The target was a DUF1858 domain-containing protein from Bacillota.

Target sequence: MAKQIKLSQTVYELVTAYPEIVPILVSIGLDGVTNPALLNTAGRFMTLPKGAQMKQIPLSQIVATLTENDFEVIADD

Starting antibody Fv: VH: QVQLVQSGAEVKKPGASVKVSCKASGYTFIDFEIHWVRQAPGQGLEWMGYIFPKYGVKKYNEKFKGKATMTSDTSASTAYMELSSLRSDDTAVYYCAREKDLSTPYFDYWGQGTTVTVSS VL: DIVMTQSPSTLSASVGDRVTITCKASQSVLKLLAWYQQKPGKAPKLLISDATTLQSGVPSRFSGSGSGTEFTLTISSLQPDDFATYFCQQAANEPLTFGQGTKLEIK

Modelled complex:
Amino acid sequence: MAKQIKLSQTVYELVTAYPEIVPILVSIGLDGVTNPALLNTAGRFMTLPKGAQMKQIPLSQIVATLTENDFEVIADD
Amino acid sequence: QVQLVQSGAEVKKPGASVKVSCKASGYTFIDFEIHWVRQAPGQGLEWMGYIFPKYGVKKYNEKFKGKATMTSDTSASTAYMELSSLRSDDTAVYYCAREKDLSTPYFDYWGQGTTVTVSS
Amino acid sequence: DIVMTQSPSTLSASVGDRVTITCKASQSVLKLLAWYQQKPGKAPKLLISDATTLQSGVPSRFSGSGSGTEFTLTISSLQPDDFATYFCQQAANEPLTFGQGTKLEIK
């Protein structure tokens, strides 16, 4: 069954729920997640949309990569 | 210069709905989160949630889930918040506020506030 | 939720006084704290971010300090324009929470 995530979740929440997401986030260019200090600070408010914008990566590419790795992006409320 | 202009004051009866608007100017609207904060009479500030217009992403403070609905119209550079099933304790000033940047949520620009009064 | 508690609730002071307002968090917020000024009938104005960083256009008589659970806002020499209510805001965890406010009144 696919692991469900929402685009409003923070990187801190995503990593806490799914530690296996870390290599995927690194592969997209969000490698700050491997630094515990950054994860516990900026990571508490970093989201995939914010990361996409900061790194100039299309959000659709991030979603596609997650889908290829057994994640399902579901709608926010 | 950056400006957030909100719709005018509303007087509503219990059970009604209200939709508050927040029109942005002086910056690229879709690039910043718009947060909503309320202030009940004589009370402090209470964070309600945000919308990120570029991606249509929303997050609600759990306390307001089901009460508030946040939307945006990117072509009009306007964020909206609708409050449903109004009660007297929903009486407050409602602010929209811009997150300063894409890191830590501090609010550098605020709308002037919209007073919503709920009375029978 | 992280509870932010300000003291005092009301502070009376004269022009020229040094004023200190305290904000205490129920758990560590690191340095992820902002201070806002709010005048009657107006929206809050951001004064300080990240506990100590003064925002552009804010007079240098304002300063912030602290980390973890205890933070202070200091006005080194109070001016007439500074009579307002002051709020702290933590940005360490959702939901974002504000202190209850400190009303600074003219003596």

The structures and binding outcomes described here are all predictions, with no affinity measurements behind them.

The first design combined L102N in the heavy chain (HC) with P95I in the light chain (LC), each chain numbered sequentially, and predicted affinity increased greatly. In CDR-H3, HC L102 had rested against target Q53 and M54, whereas asparagine only grazed target K50 and Q53. Its neighbours became more involved: HC S103 gained a backbone hydrogen bond to target K50, and HC T104 settled against target F45. Hydrogen bonds were lost from HC D31 and Y55 to target Q53, and from HC K59 to the backbone of target S8. LC position 95, in CDR-L3, made no lasting target contact as either residue, although replacing a proline can change the shapes open to a loop. This comparison could not divide the credit between the mutations, and both were carried into the parent sequence.

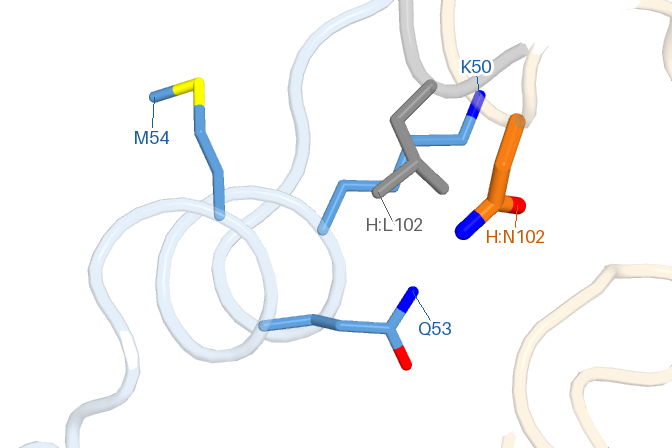
HC L102N beside target K50, Q53 and M54, with the old side chain in gray, the new one in orange and the target residues in blue. In every panel, a dashed line is a polar contact in that particular model; a bond that most other predictions lack is treated as absent in the text.

HC F52L, in CDR-H2, was predicted to weaken binding severely. The phenylalanine had lain against target P49, K50 and Q53, on one face of a helix. With leucine, the model could not place the antibody reliably, so there were no new contacts to inspect. Leucine is still hydrophobic, which suggested that this patch needed the broad, flat surface of the ring.

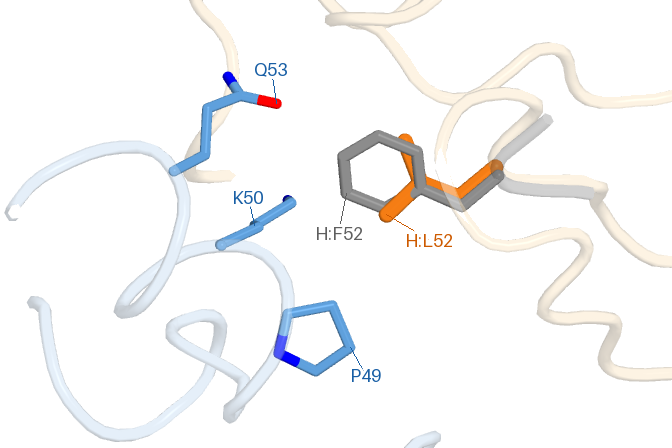
HC F52L shown with target P49, K50 and Q53.

With HC E99I, in CDR-H3, the antibody was far less likely to bind, by the model. The glutamate had formed a salt bridge with target K50, and the mutant gave no dependable bound structure. Isoleucine offers neither a charge nor a side-chain hydrogen bond acceptor, so it probably left the lysine poorly compensated in the interface.

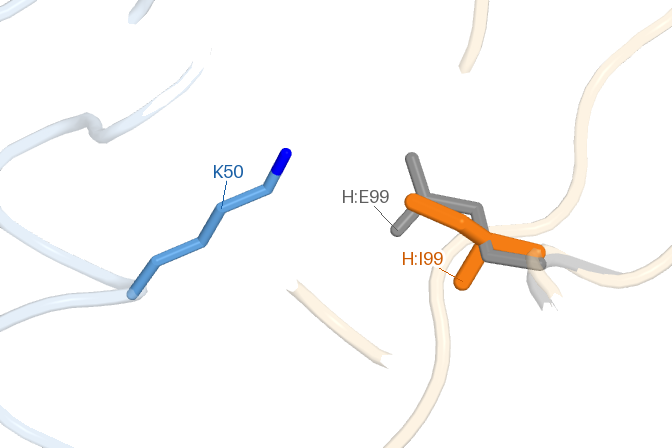
HC E99I and target K50.

The next design, HC N102Y, decreased predicted affinity. Where asparagine had brushed target K50 and Q53, tyrosine leaned on Q53 and made a backbone hydrogen bond to K50, while the corresponding bond from HC S103 disappeared. A close approach between the like charges of HC K65 and target K6 also went away. These exchanges did not clearly explain the decline, though the large ring may have been awkward for the loop to accommodate. The parent sequence kept asparagine.

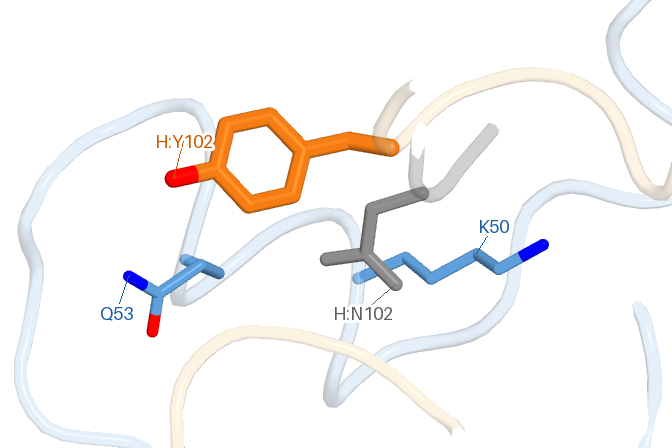
HC N102Y next to target K50 and Q53.

Predicted affinity fell sharply with HC E33Q, in CDR-H1. Glutamate had both lain along target K50 and formed a salt bridge with it, but glutamine hardly reached the lysine. Because the two side chains are nearly the same size, the missing charge was the likely cause. Together with the result at HC E99, this suggested that target K50 was best received by an acidic site.

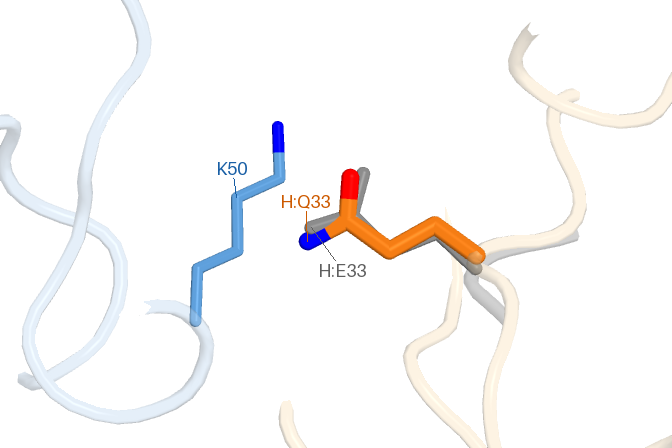
HC E33Q shown with target K50.

HC T104F, in CDR-H3, made binding much less likely in the model. Threonine had contacted target F45, and phenylalanine extended that contact to target T41 and A42. Elsewhere, HC K59 came away from target S8, HC S103 lost its backbone hydrogen bond to target K50, and the like-charge approach of HC K65 to target K6 was relieved. One reading was that the ring acted as a wedge, gaining surface locally while disturbing how the rest of the antibody sat.

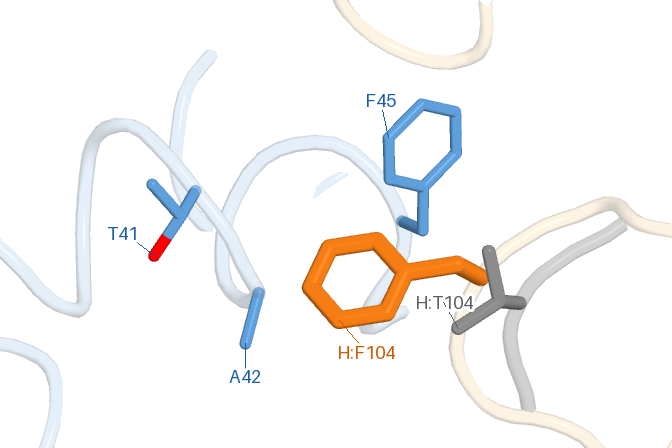
HC T104F alongside target T41, A42 and F45.

Back in CDR-H1, HC D31Y was predicted to weaken binding. Tyrosine retained what aspartate had done in the parent sequence, lying against target Q53 and making a backbone hydrogen bond to it. The visible loss was the hydrogen bond from HC K54 to that same glutamine. The larger, uncharged side chain may have upset the polar network around target Q53 without adding anything in return.

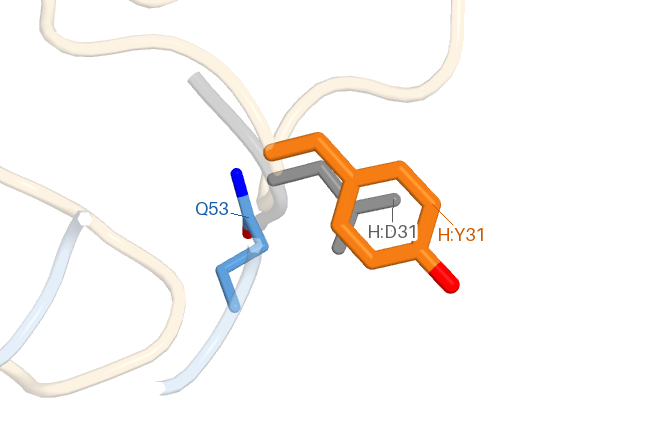
HC D31Y beside target Q53.

The design carrying HC V57H showed a large decrease in predicted affinity. This CDR-H2 valine had fitted against L7 and S8 in a target loop, and with histidine no trustworthy binding arrangement emerged. A compact, nonpolar side chain probably suited that space better than a bulkier, more polar ring.

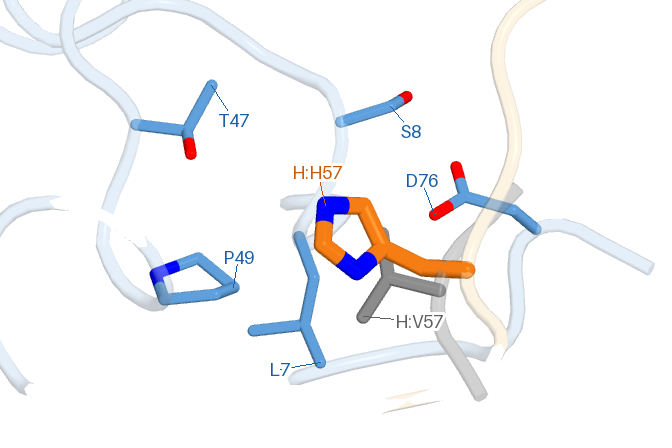
HC V57H among target L7, S8, T47, P49 and D76.

LC E94G, in CDR-L3, was predicted to strengthen binding. The glutamate had pressed against target E13, bringing negative charges together. Glycine made only glancing contact with target T10 and R44, and HC E33 lost its close packing against target K50. Since the gain came with so little new contact, relief of charge repulsion was the most plausible explanation. The mutation joined the parent sequence.

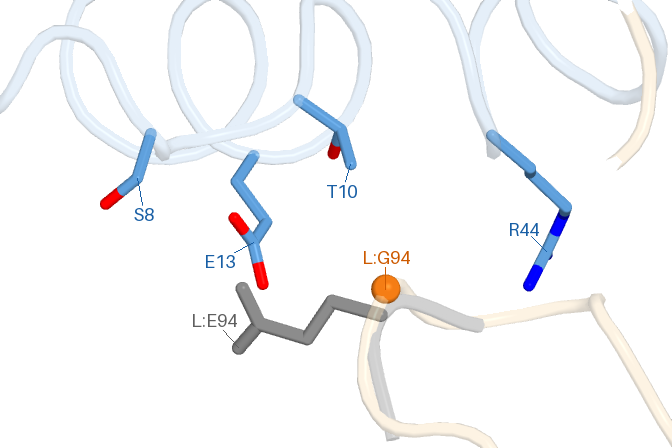
LC E94G shown with target S8, T10, E13 and R44.

At the same position, LC G94S left predicted affinity essentially unchanged. In place of glycine's faint contacts with target T10 and R44, serine hydrogen-bonded to target E13 through both backbone and side chain. Such bonds may do little more than replace bonds to water. The tie suggested that removing the acid had mattered more than any flexibility peculiar to glycine, which stayed in the parent sequence.

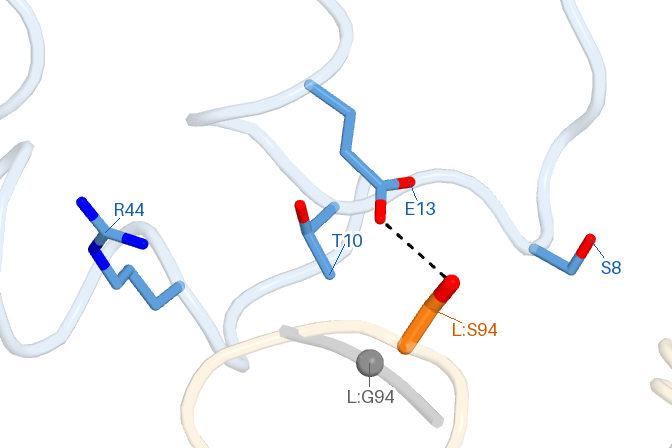
LC G94S near target S8, T10, E13 and R44.

By the model, HC Y55I made the antibody far less likely to bind. The CDR-H2 tyrosine had spanned target P49, Q53 and L59, while isoleucine reached only P49 and L59. Nearby HC F52 also lost its hold on target K50 and Q53, and renewed packing of HC E33 against K50 did not make up for it. The aromatic rings at HC 52 and 55 appeared to work as a pair, with the tyrosine helping to seat the phenylalanine.

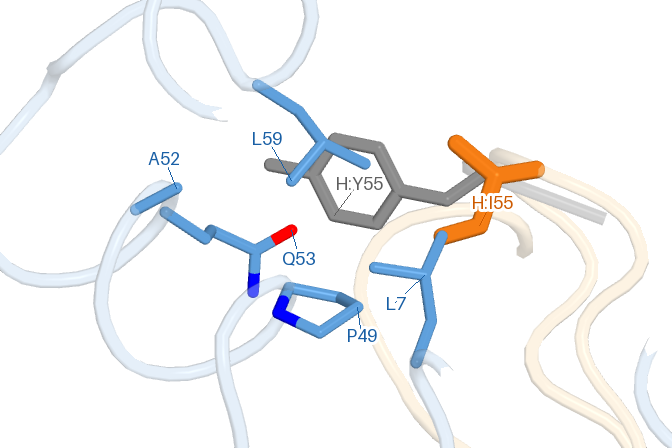
HC Y55I with target L7, P49, A52, Q53 and L59.

HC S103A, in CDR-H3, had no appreciable effect on predicted binding. Serine had bonded to target K50 through the backbone, and alanine did the same, so the hydroxyl seemed dispensable. A backbone hydrogen bond from LC A92 to target R44 was lost without evident cost. The parent sequence retained serine.

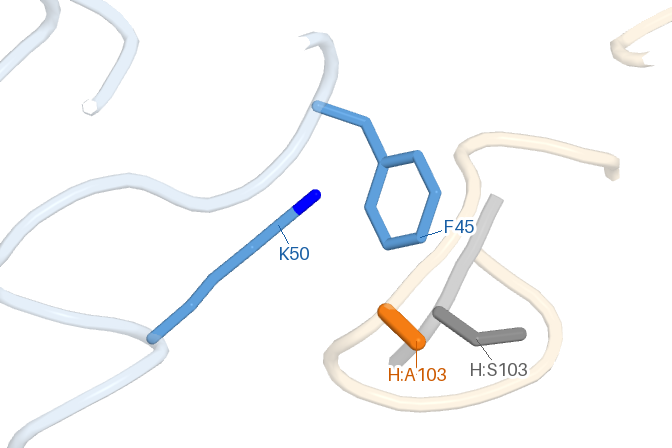
HC S103A beside target F45 and K50.

Another mutation of the CDR-H2 phenylalanine, HC F52M, decreased predicted affinity steeply. Methionine kept the contacts with target P49 and K50 but not the one with Q53. HC D31 no longer packed against target Q53, HC K54 lost its hydrogen bond to it, and HC V57 parted from target S8. As neither leucine nor methionine could stand in, the shape and rigidity of the ring probably mattered beyond its hydrophobicity.

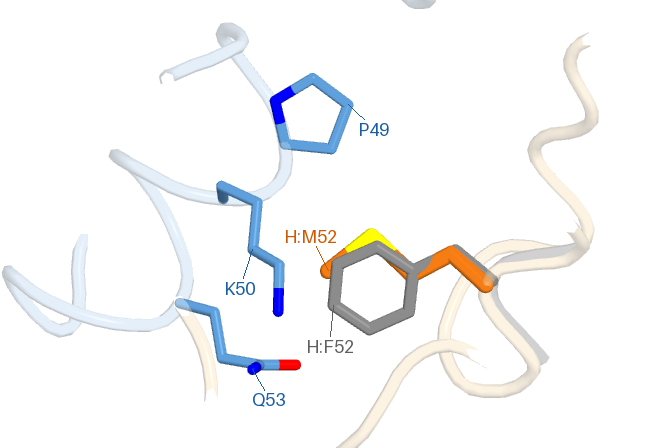
HC F52M next to target P49, K50 and Q53.

HC Y50L, also in CDR-H2, was expected to bind much more weakly. Tyrosine had only skimmed target S8 and T47, and leucine made no persistent target contact, while HC E33 regained its packing against target K50. These small changes did not account for so large an effect. The tyrosine may have supported the surrounding antibody loops.

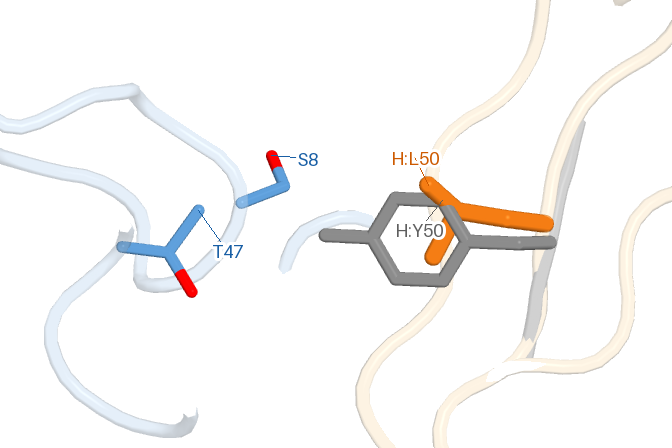
HC Y50L shown with target S8 and T47.

The double mutation HC Y50G/LC G94K lowered predicted affinity a great deal. The original residues had made only marginal contacts, the tyrosine with target S8 and T47 and the glycine with target T10 and R44, yet the mutant could not be docked with confidence. A lysine might in principle have complemented target E13, but its effect could not be separated here. The HC Y50L result made loss of the tyrosine a reasonable suspect.

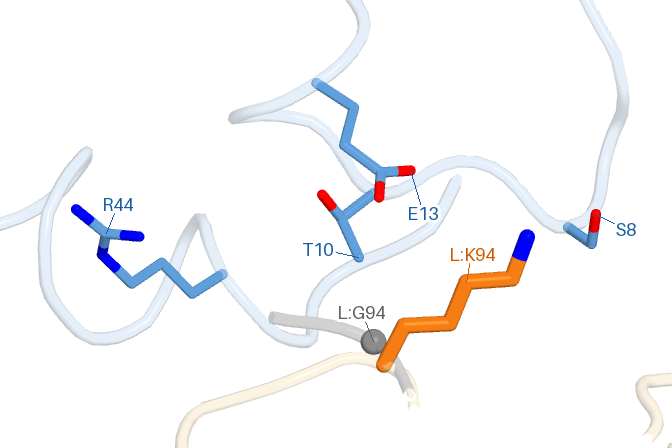
LC G94K alongside target S8, T10, E13 and R44.

HC N102L, which restored the starting residue, increased predicted affinity and was kept. Asparagine had scarcely met target K50 and Q53, whereas leucine nestled against both and against target M54. The side chains of HC D31 and Y55 regained hydrogen bonds to target Q53. In exchange, the backbone bonds from HC D31 to target Q53 and from HC S103 to target K50 were lost, as was the contact of HC T104 with target F45. Leucine probably suited the nonpolar surface of the methionine and the lysine's hydrocarbon stem. This also pointed to LC P95I as the source of the first design's gain, although that mutation was never tested alone and LC position 94 had changed in the meantime.

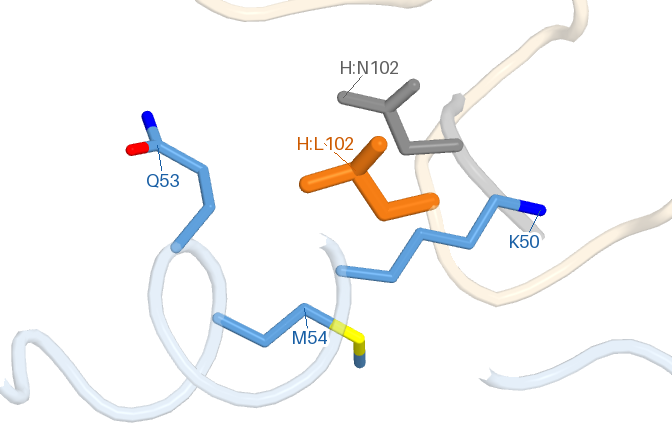
HC N102L beside target K50, Q53 and M54.

That design was the best overall. It differed from the start only by LC E94G/P95I, had a confidently modelled interface, and was predicted to be far more likely to bind.

Final sequence: VH: QVQLVQSGAEVKKPGASVKVSCKASGYTFIDFEIHWVRQAPGQGLEWMGYIFPKYGVKKYNEKFKGKATMTSDTSASTAYMELSSLRSDDTAVYYCAREKDLSTPYFDYWGQGTTVTVSS VL: DIVMTQSPSTLSASVGDRVTITCKASQSVLKLLAWYQQKPGKAPKLLISDATTLQSGVPSRFSGSGSGTEFTLTISSLQPDDFATYFCQQAANGILTFGQGTKLEIK

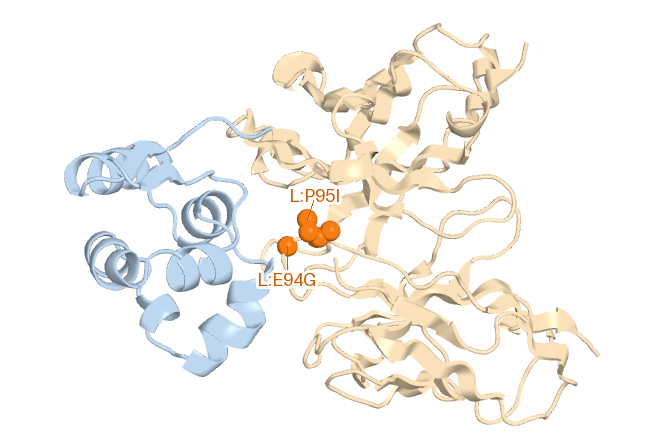
The whole final complex, with the target in pale blue, the antibody in pale orange and the changed side chains of LC E94G/P95I as orange spheres.

Taken together, the predictions favored a heavy chain built around the target helix bearing P49, K50, Q53 and M54. That meant aromatic rings at HC 52 and 55, leucine at HC 102, and polar partners for target Q53 at HC D31 and K54. They favored glutamates at HC 99 and 33 near target K50, although only HC E99 kept its salt bridge in the final model. A compact valine at HC 57 suited target L7 and S8, and tyrosine was preferred at HC 50 despite its sparse contacts. In the final model, HC P105 and LC L32 also covered target F45, LC L30 lay against target N40 and R44, and HC K65 paired with target D77, but no mutation tested these positions.

On the light chain, the predictions favored a small, neutral residue at LC 94, where glycine ended up in a backbone-to-backbone hydrogen bond with target R44, and probably isoleucine over proline at LC 95. They argued against placing an acid beside target E13, neutralizing the acids near target K50, replacing the CDR-H2 aromatics with aliphatic side chains, or introducing bulky rings at HC 31, 57, 102 or 104.